# Side-chain replacements in an antibody Fv against cytochrome c oxidase subunit 6b-3

The target was cytochrome c oxidase subunit 6b-3 from Mesangiospermae.

Target sequence: MEDEIELKTAPADFRFPTTNQTRHCFTRYIEFHRCTTAKGEDANECERFAKYYRALCPGEWVDKWNEQRETGTFPGPL

Starting Fv, numbered sequentially along its heavy (H:) and light (L:) chains: VH: EVQLVESGAEVKKPGASVKVSCKASGYSIRDGTITWVRQAPGQGLEWMGWIIAVFEVINYAQRLQGRVTMTTDTSTSTAYMELRSLRSDDTAVYYCARDSFSYGKRYGKALDPWGQGTLVTVSS VL: DIQMTQSPSSLSASVGDRVTITCRASQSVKKALNWYQQKPGKAPKLLISAASTLASGVPSRFSGSGSGTDFTLTISSLQPDDFATYYCQQRYYNDPTFGQGTKLEIK

The predicted pose of the binder on its target:
Amino acid sequence: MEDEIELKTAPADFRFPTTNQTRHCFTRYIEFHRCTTAKGEDANECERFAKYYRALCPGEWVDKWNEQRETGTFPGPL
Amino acid sequence: EVQLVESGAEVKKPGASVKVSCKASGYSIRDGTITWVRQAPGQGLEWMGWIIAVFEVINYAQRLQGRVTMTTDTSTSTAYMELRSLRSDDTAVYYCARDSFSYGKRYGKALDPWGQGTLVTVSS
Amino acid sequence: DIQMTQSPSSLSASVGDRVTITCRASQSVKKALNWYQQKPGKAPKLLISAASTLASGVPSRFSGSGSGTDFTLTISSLQPDDFATYYCQQRYYNDPTFGQGTKLEIK
């Protein structure tokens, strides 16, 4: 079963830039990792989320978030 | 085979606008990224911006902000770049390109393929 | 904000020569570095992505290496088809940045 993420944003969340790119990038990144947690790291049904966040996110942001997940400091619902 | 075919060359006067089209075949532009790059005569490559149609996400180069509009029409698999308030230093070949990602590579985002380029000449 | 500086700006070489072109980033771009080849009147063509991965159909005489700030494109035995201008590009930061180009001419 595919996990479904609903990322509800409060108006003017200053921890995340308000740009359309940043919001979509962060959402697709979270969706990917929730999907792989639910279905396995190599699950083919999670690949579409990976394709989207790779298109949306610069490597700099992904590297930072990967590090934060490893250290338990990631600011999102993971 | 993925191909990008651009509209024909244009000659414009200062102050006018130009709209270059980029028709994709062999894939759907809905889920992909189209990037626009220009090259003035004898000069290097200059990134202009990119667009992802499915999310309506656009990133413009800062110094073109306010003069450029990028759009897509997914029903015709065509991307558009419009540059307004043209100046003589906007004379360039305008390329569209698809962002692609190498399988298995963390840092594999690159431009492949490219359109053939559209020469836009701005002169009085 | 990131600058990509290529060296040399131009060079002349003979068929069969080993050619090395360098690209330096003002900040680390990890391995997010691409190389493109452009011939006169033609669109650029992807040669190498992710610092060292050859694009489909690119001859094995082309190779790329480096990470961080210093990158190298090498042509092991120059062929007539290789006379072109070469551009590096970083894709680590949000706005892509190209180097200024290196023109490779026949001697």

All structures and changes in binding were computed, and none was checked by experiment.

## 1. CDR-H2 and CDR-H3

H:I52F with H:R106P was expected to raise affinity, and this variant became the reference. In CDR-H2, H:Ile52 had rested against the target's Ala55 and Leu56. The larger phenylalanine also reached target Tyr52, plausibly covering more of this hydrophobic helix face. In CDR-H3, proline gave up the salt bridge from H:Arg106 to target Asp63, so the pair succeeded despite that loss.

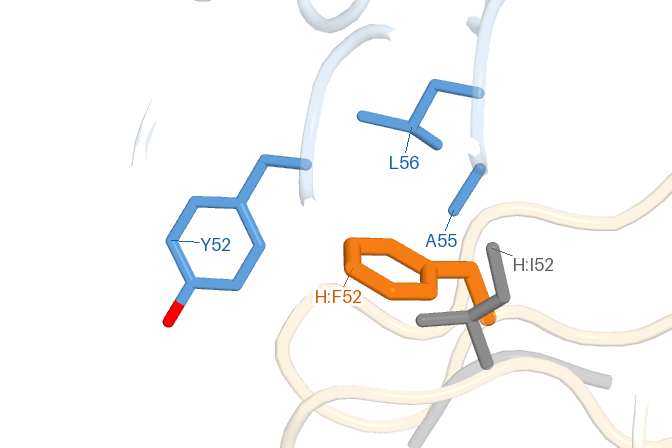
H:I52F beside Tyr52, Ala55 and Leu56, with the old side chain gray, the new one orange and target residues blue. These views use one predicted model apiece and draw its polar contacts as dashes; some don't hold up in repeat predictions, and the text doesn't count them.

## 2. CDR-L3

Were the binder to take on L:Y92M, L:Y93P and L:N94Q, the predicted result would be a large loss of binding. No reliable complex emerged. In the reference, L:Tyr92 made backbone hydrogen bonds with Gly59 and Glu60 and hydrogen-bonded to Asp63. L:Tyr93 lay against Glu60, and L:Asn94 bonded to Gln21. Proline, which restricts the backbone and lacks an amide hydrogen, may have disturbed this arrangement.

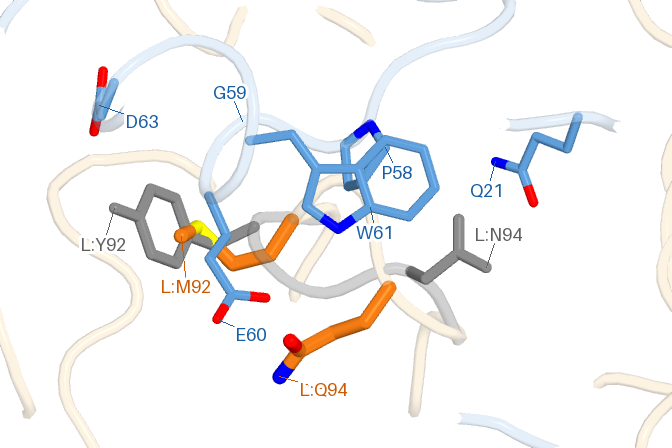
L:Y92M and L:N94Q laid onto the reference pose, near Gln21, Pro58, Gly59, Glu60, Trp61 and Asp63.

## 3. CDR-H1, CDR-H3 and CDR-L3

Predicted binding after H:T33P, H:G104S and L:R91D improved, and all three were carried into the new reference. In CDR-H1, proline settled against Ala55, which threonine had only grazed, perhaps because its nonpolar ring suited that methyl group. Neither H:Ser104 nor L:Asp91 held a steady contact. H:Trp50 gained Leu56, while H:Asp31 lost Tyr52. No single replacement could be credited.

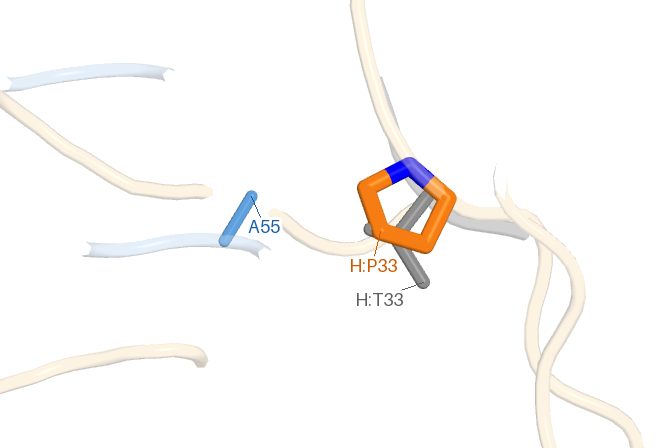
H:T33P beside the target's Ala55.

## 4. CDR-H2 and CDR-H3

The variant with H:F55T and H:P106Q, set against the reference, was modelled as an equivalent binder and was not kept. H:Phe55 had covered His24, Arg28, Tyr52 and Leu56, whereas threonine only brushed Leu56. A new hydrogen bond from H:Gln106 to Asp63 and a contact between H:Val54 and Tyr52 may have compensated.

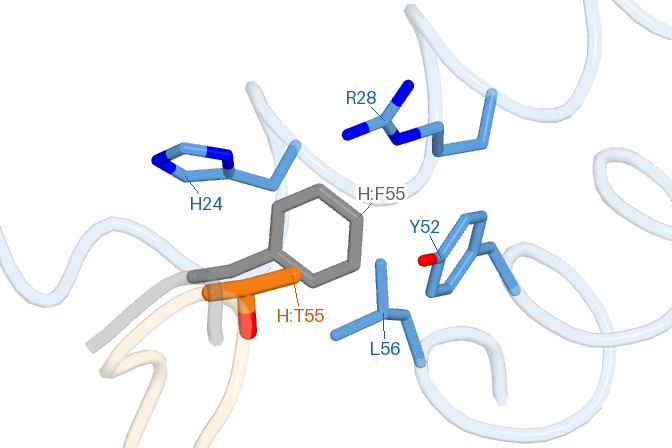
H:F55T with the target's His24, Arg28, Tyr52 and Leu56.

## 5. CDR-H2 and CDR-L3

Here H:F55T, H:V57E and L:Y92R sharply lowered predicted binding, leaving no trustworthy pose. Because H:F55T had been tolerated in variant 4, suspicion fell on the other two. Glutamate put a charge where H:Val57 had nestled among Asn20, Gln21, His24 and Leu56, and arginine removed the L:Tyr92 ring.

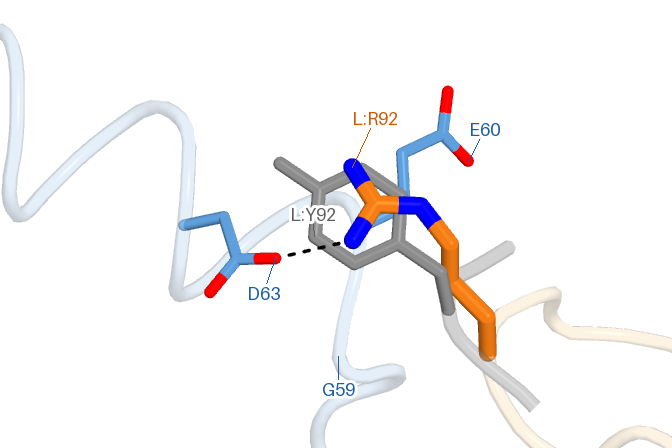
L:Y92R with the target's Gly59, Glu60 and Asp63.

## 6. CDR-H3

For H:F101L with H:Y107H, the computed verdict was no real difference, so the reference stayed. H:Phe101 had leaned on Lys51 and Ala55, but leucine scarcely reached Lys51. Histidine lost the hydrogen bond from H:Tyr107 to Asp63 and merely skimmed Gly59. These contacts apparently contributed little.

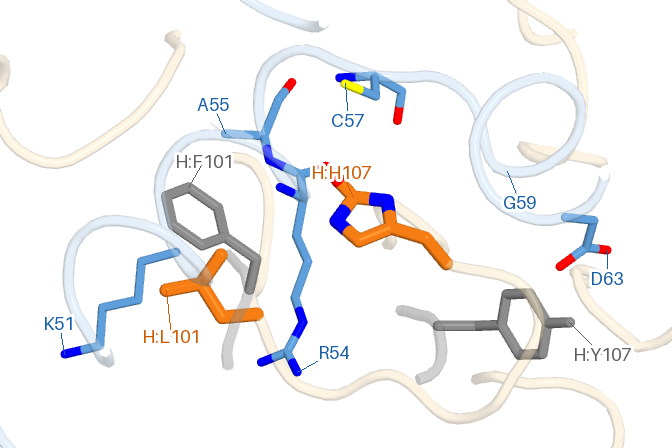
H:F101L and H:Y107H near Lys51, Arg54, Ala55, Cys57, Gly59 and Asp63.

## 7. CDR-H1, CDR-H2 and CDR-L3

H:S28N, H:F52I and L:D91R were expected to leave affinity intact, and were not adopted. Position H:28 made no lasting contact either way, and the other two replacements restored starting residues. Isoleucine lost Tyr52, while arginine lightly met Gly59. H:Phe55 gained a backbone hydrogen bond to Asn20, a possible offset. Evidently neither H:Phe52 nor L:Asp91 was indispensable.

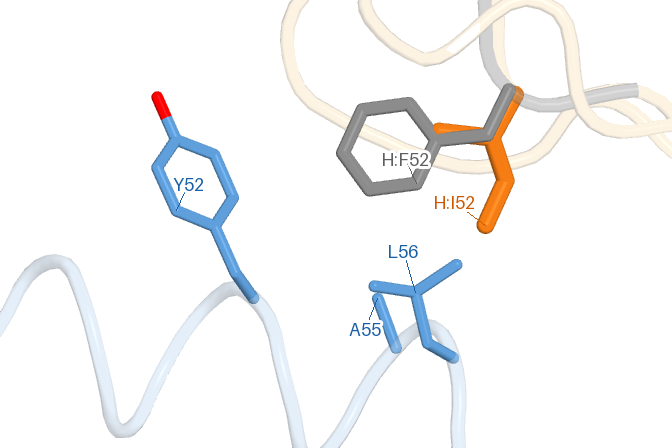
H:F52I with the target's Tyr52, Ala55 and Leu56.

## 8. CDR-H2 and CDR-H3

With H:F55S, H:E56D and H:K109Y, the predicted result was a severe loss of binding, and the binder could not be placed with confidence. Serine removed the H:Phe55 ring, and aspartate shortened a residue that bonded through its backbone to Asn20. Tyrosine removed the H:Lys109 amine, which had hydrogen-bonded to the backbone of Cys57 in a target loop.

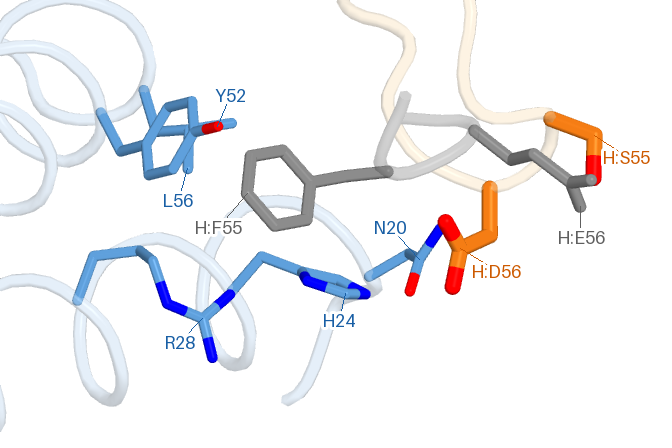
H:F55S and H:E56D laid onto the reference pose, near Asn20, His24, Arg28, Tyr52 and Leu56.

## 9. CDR-H2 and CDR-H3

Modelled binding after H:F55L and H:K109N deteriorated greatly, again without a dependable pose. Leucine kept H:55 hydrophobic, and even threonine had been accommodated there once. The likelier cause was therefore asparagine, which is uncharged and probably too short to reach the Cys57 backbone as lysine had.

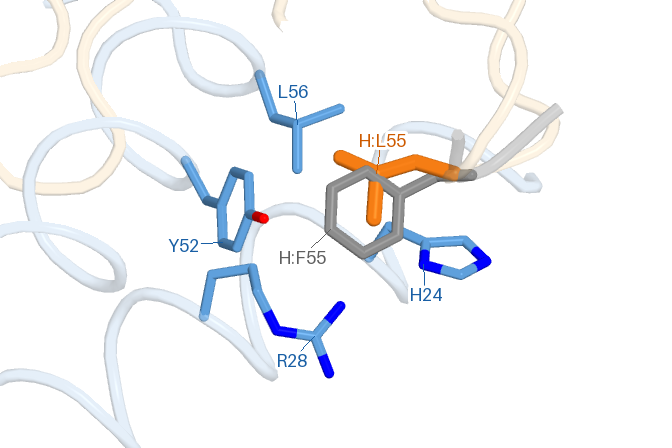
H:F55L laid onto the reference pose, near His24, Arg28, Tyr52 and Leu56.

## 10. CDR-H3 and CDR-L3

The variant with H:K109R and L:Y92F was a weaker predicted binder than the reference. Arginine kept the positive charge but bonded to the backbone of Ala55 instead of Cys57. Phenylalanine preserved the backbone bonds and ring contacts of L:Tyr92 but, lacking a hydroxyl, lost the hydrogen bond to Asp63. Either conservative replacement could have been responsible.

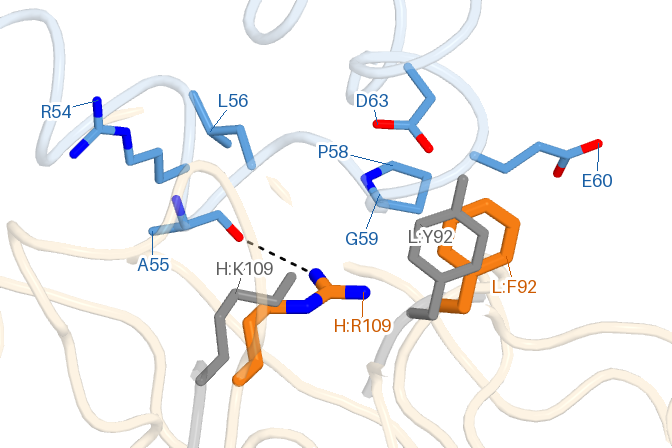
L:Y92F and H:K109R near Arg54, Ala55, Leu56, Pro58, Gly59, Glu60 and Asp63.

## 11. CDR-H1 and CDR-L3

Here H:P33D and L:N94L lowered computed binding steeply. Aspartate largely withdrew from Ala55 and placed a charge near a nonpolar surface. Leucine kept the contact of L:Asn94 with Pro58 and added Trp61, but could not hydrogen-bond to Gln21. H:Lys109 also shifted from Cys57 to Ala55. The added hydrophobic contact apparently did not repay these losses.

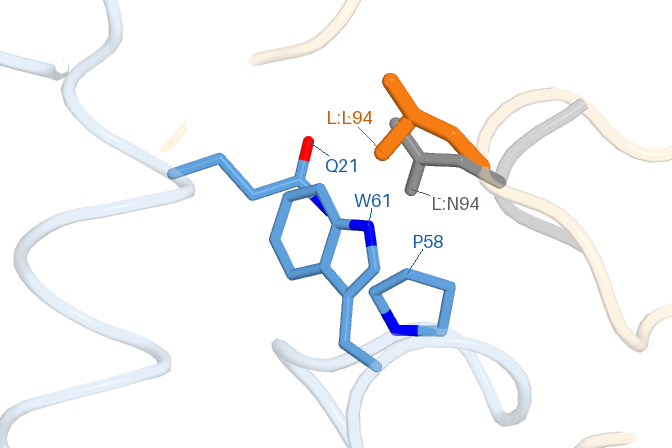
L:N94L with the target's Gln21, Pro58 and Trp61.

## 12. CDR-H2

For H:F52W with H:N59Q, the prediction was worse binding. Tryptophan met the same Tyr52, Ala55 and Leu56 as phenylalanine, and glutamine, like asparagine, only grazed Gln21. The contacts did not explain the decline, though the bulkier ring may have fitted less well.

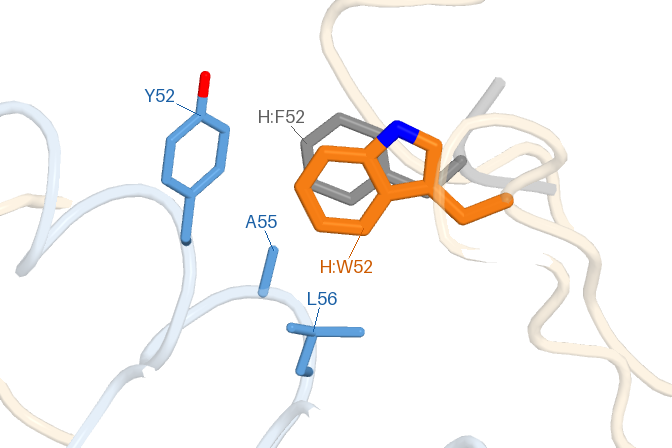
H:F52W with the target's Tyr52, Ala55 and Leu56.

## 13. CDR-H2 and CDR-H3

H:E56R, H:P106A and H:K109A were expected to lower affinity greatly, and yielded no credible complex. H:Pro106 had hardly touched Arg54, so alanine there probably cost little directly. Arginine reversed the charge at H:56, beside Asn20, and alanine at H:109 removed the amine that reached Cys57.

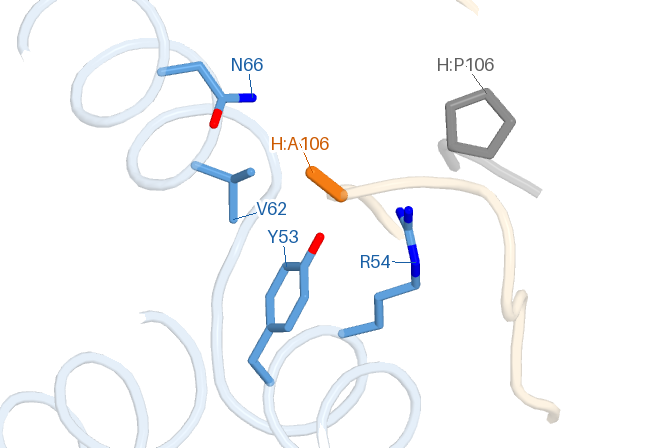
H:P106A laid onto the reference pose, near the target's Tyr53, Arg54, Val62 and Asn66.

## 14. CDR-H2 and CDR-H3

Were the binder to carry H:F52R, H:F55Y and H:P106L, the predicted result would be a major loss of binding. Its position on the target became uncertain. Tyrosine retained a ring at H:55, and H:106 had accepted varied residues. That pointed to arginine, whose charge would have faced the hydrophobic patch of Tyr52, Ala55 and Leu56.

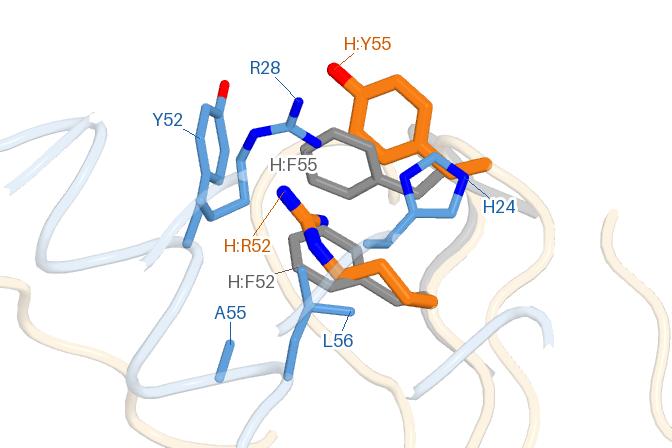
H:F55Y and H:F52R laid onto the reference pose, near His24, Arg28, Tyr52, Ala55 and Leu56.

## 15. CDR-H2 and CDR-L3

Predicted binding after H:V57N and L:Y92F deteriorated sharply. Asparagine gained a hydrogen bond to the Asn20 backbone but lost valine's contact with His24, and phenylalanine again forfeited the bond to Asp63. The drop exceeded that of variant 10, which shared L:Y92F, suggesting that a polar amide was poorly suited to H:57.

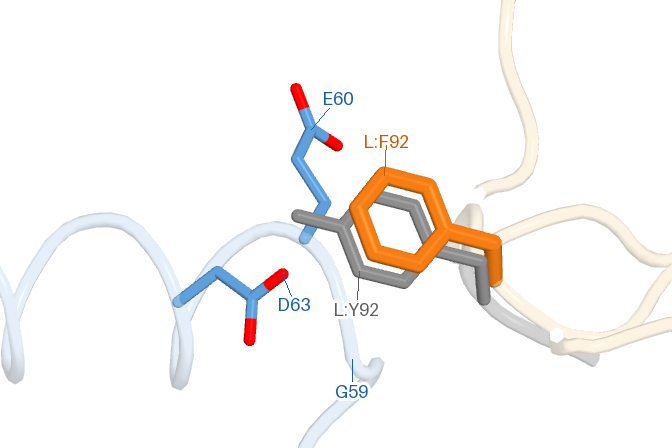
L:Y92F with the target's Gly59, Glu60 and Asp63.

## 16. CDR-H2, CDR-H3 and CDR-L3

The variant with H:F52V, H:Y103S and L:Y93A was modelled as a weaker binder than the reference. Valine kept only Leu56. H:Tyr103 had spanned Glu47, Ala50 and Lys51, whereas serine lost the latter two but hydrogen-bonded to Glu47 and, through its backbone, to Arg54. Alanine barely reached Glu60, and H:Lys109 moved from Cys57 to Ala55. The new bonds seemingly could not make up for three lost rings.

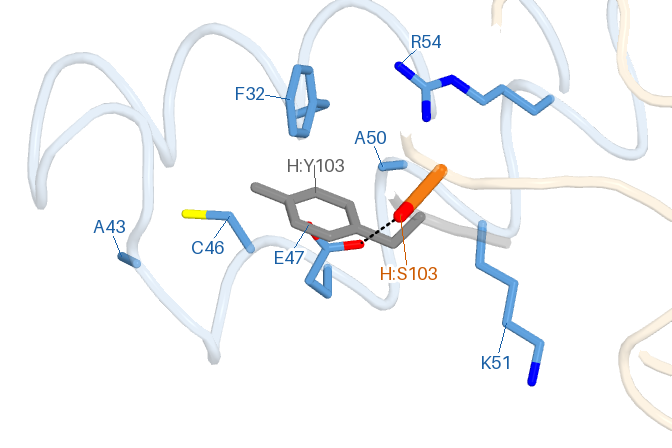
H:Y103S near the target's Phe32, Ala43, Cys46, Glu47, Ala50, Lys51 and Arg54.

## The final design

Variant 3 was the best overall, carrying H:T33P, H:I52F, H:G104S, H:R106P and L:R91D. It was predicted to bind far better than the starting Fv, with moderate confidence in its modelled interface.

Final sequence: VH: EVQLVESGAEVKKPGASVKVSCKASGYSIRDGPITWVRQAPGQGLEWMGWIFAVFEVINYAQRLQGRVTMTTDTSTSTAYMELRSLRSDDTAVYYCARDSFSYSKPYGKALDPWGQGTLVTVSS VL: DIQMTQSPSSLSASVGDRVTITCRASQSVKKALNWYQQKPGKAPKLLISAASTLASGVPSRFSGSGSGTDFTLTISSLQPDDFATYYCQQDYYNDPTFGQGTKLEIK

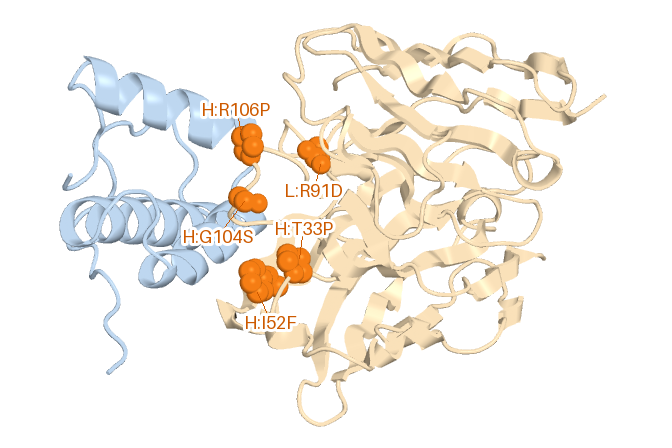
The final complex, with the target pale blue, the binder pale orange and side chains that differ from the start as orange spheres.

## What the predictions favored

Because replacements always came in groups, preferences at single positions remained inferences. Around the target's Tyr52, Ala55 and Leu56, the predictions favored nonpolar side chains of suitable size: proline at H:33, phenylalanine or isoleucine at H:52, and valine at H:57, alongside H:Trp50. H:Phe55 made broad contact but could be traded away when other contacts formed.

The polar anchors appeared more exacting. The predictions favored lysine at H:109 for the Cys57 backbone, tyrosine at L:92 for Gly59, Glu60 and Asp63, and asparagine at L:94 for Gln21. Every variant that altered one of these lost predicted affinity, whereas H:101, H:106 and H:107 allowed more latitude.

The replacements to avoid were those that put charged or polar groups against the hydrophobic patch, stripped several aromatic rings at once, or changed an anchor's reach or hydrogen bonding, however conservative they looked.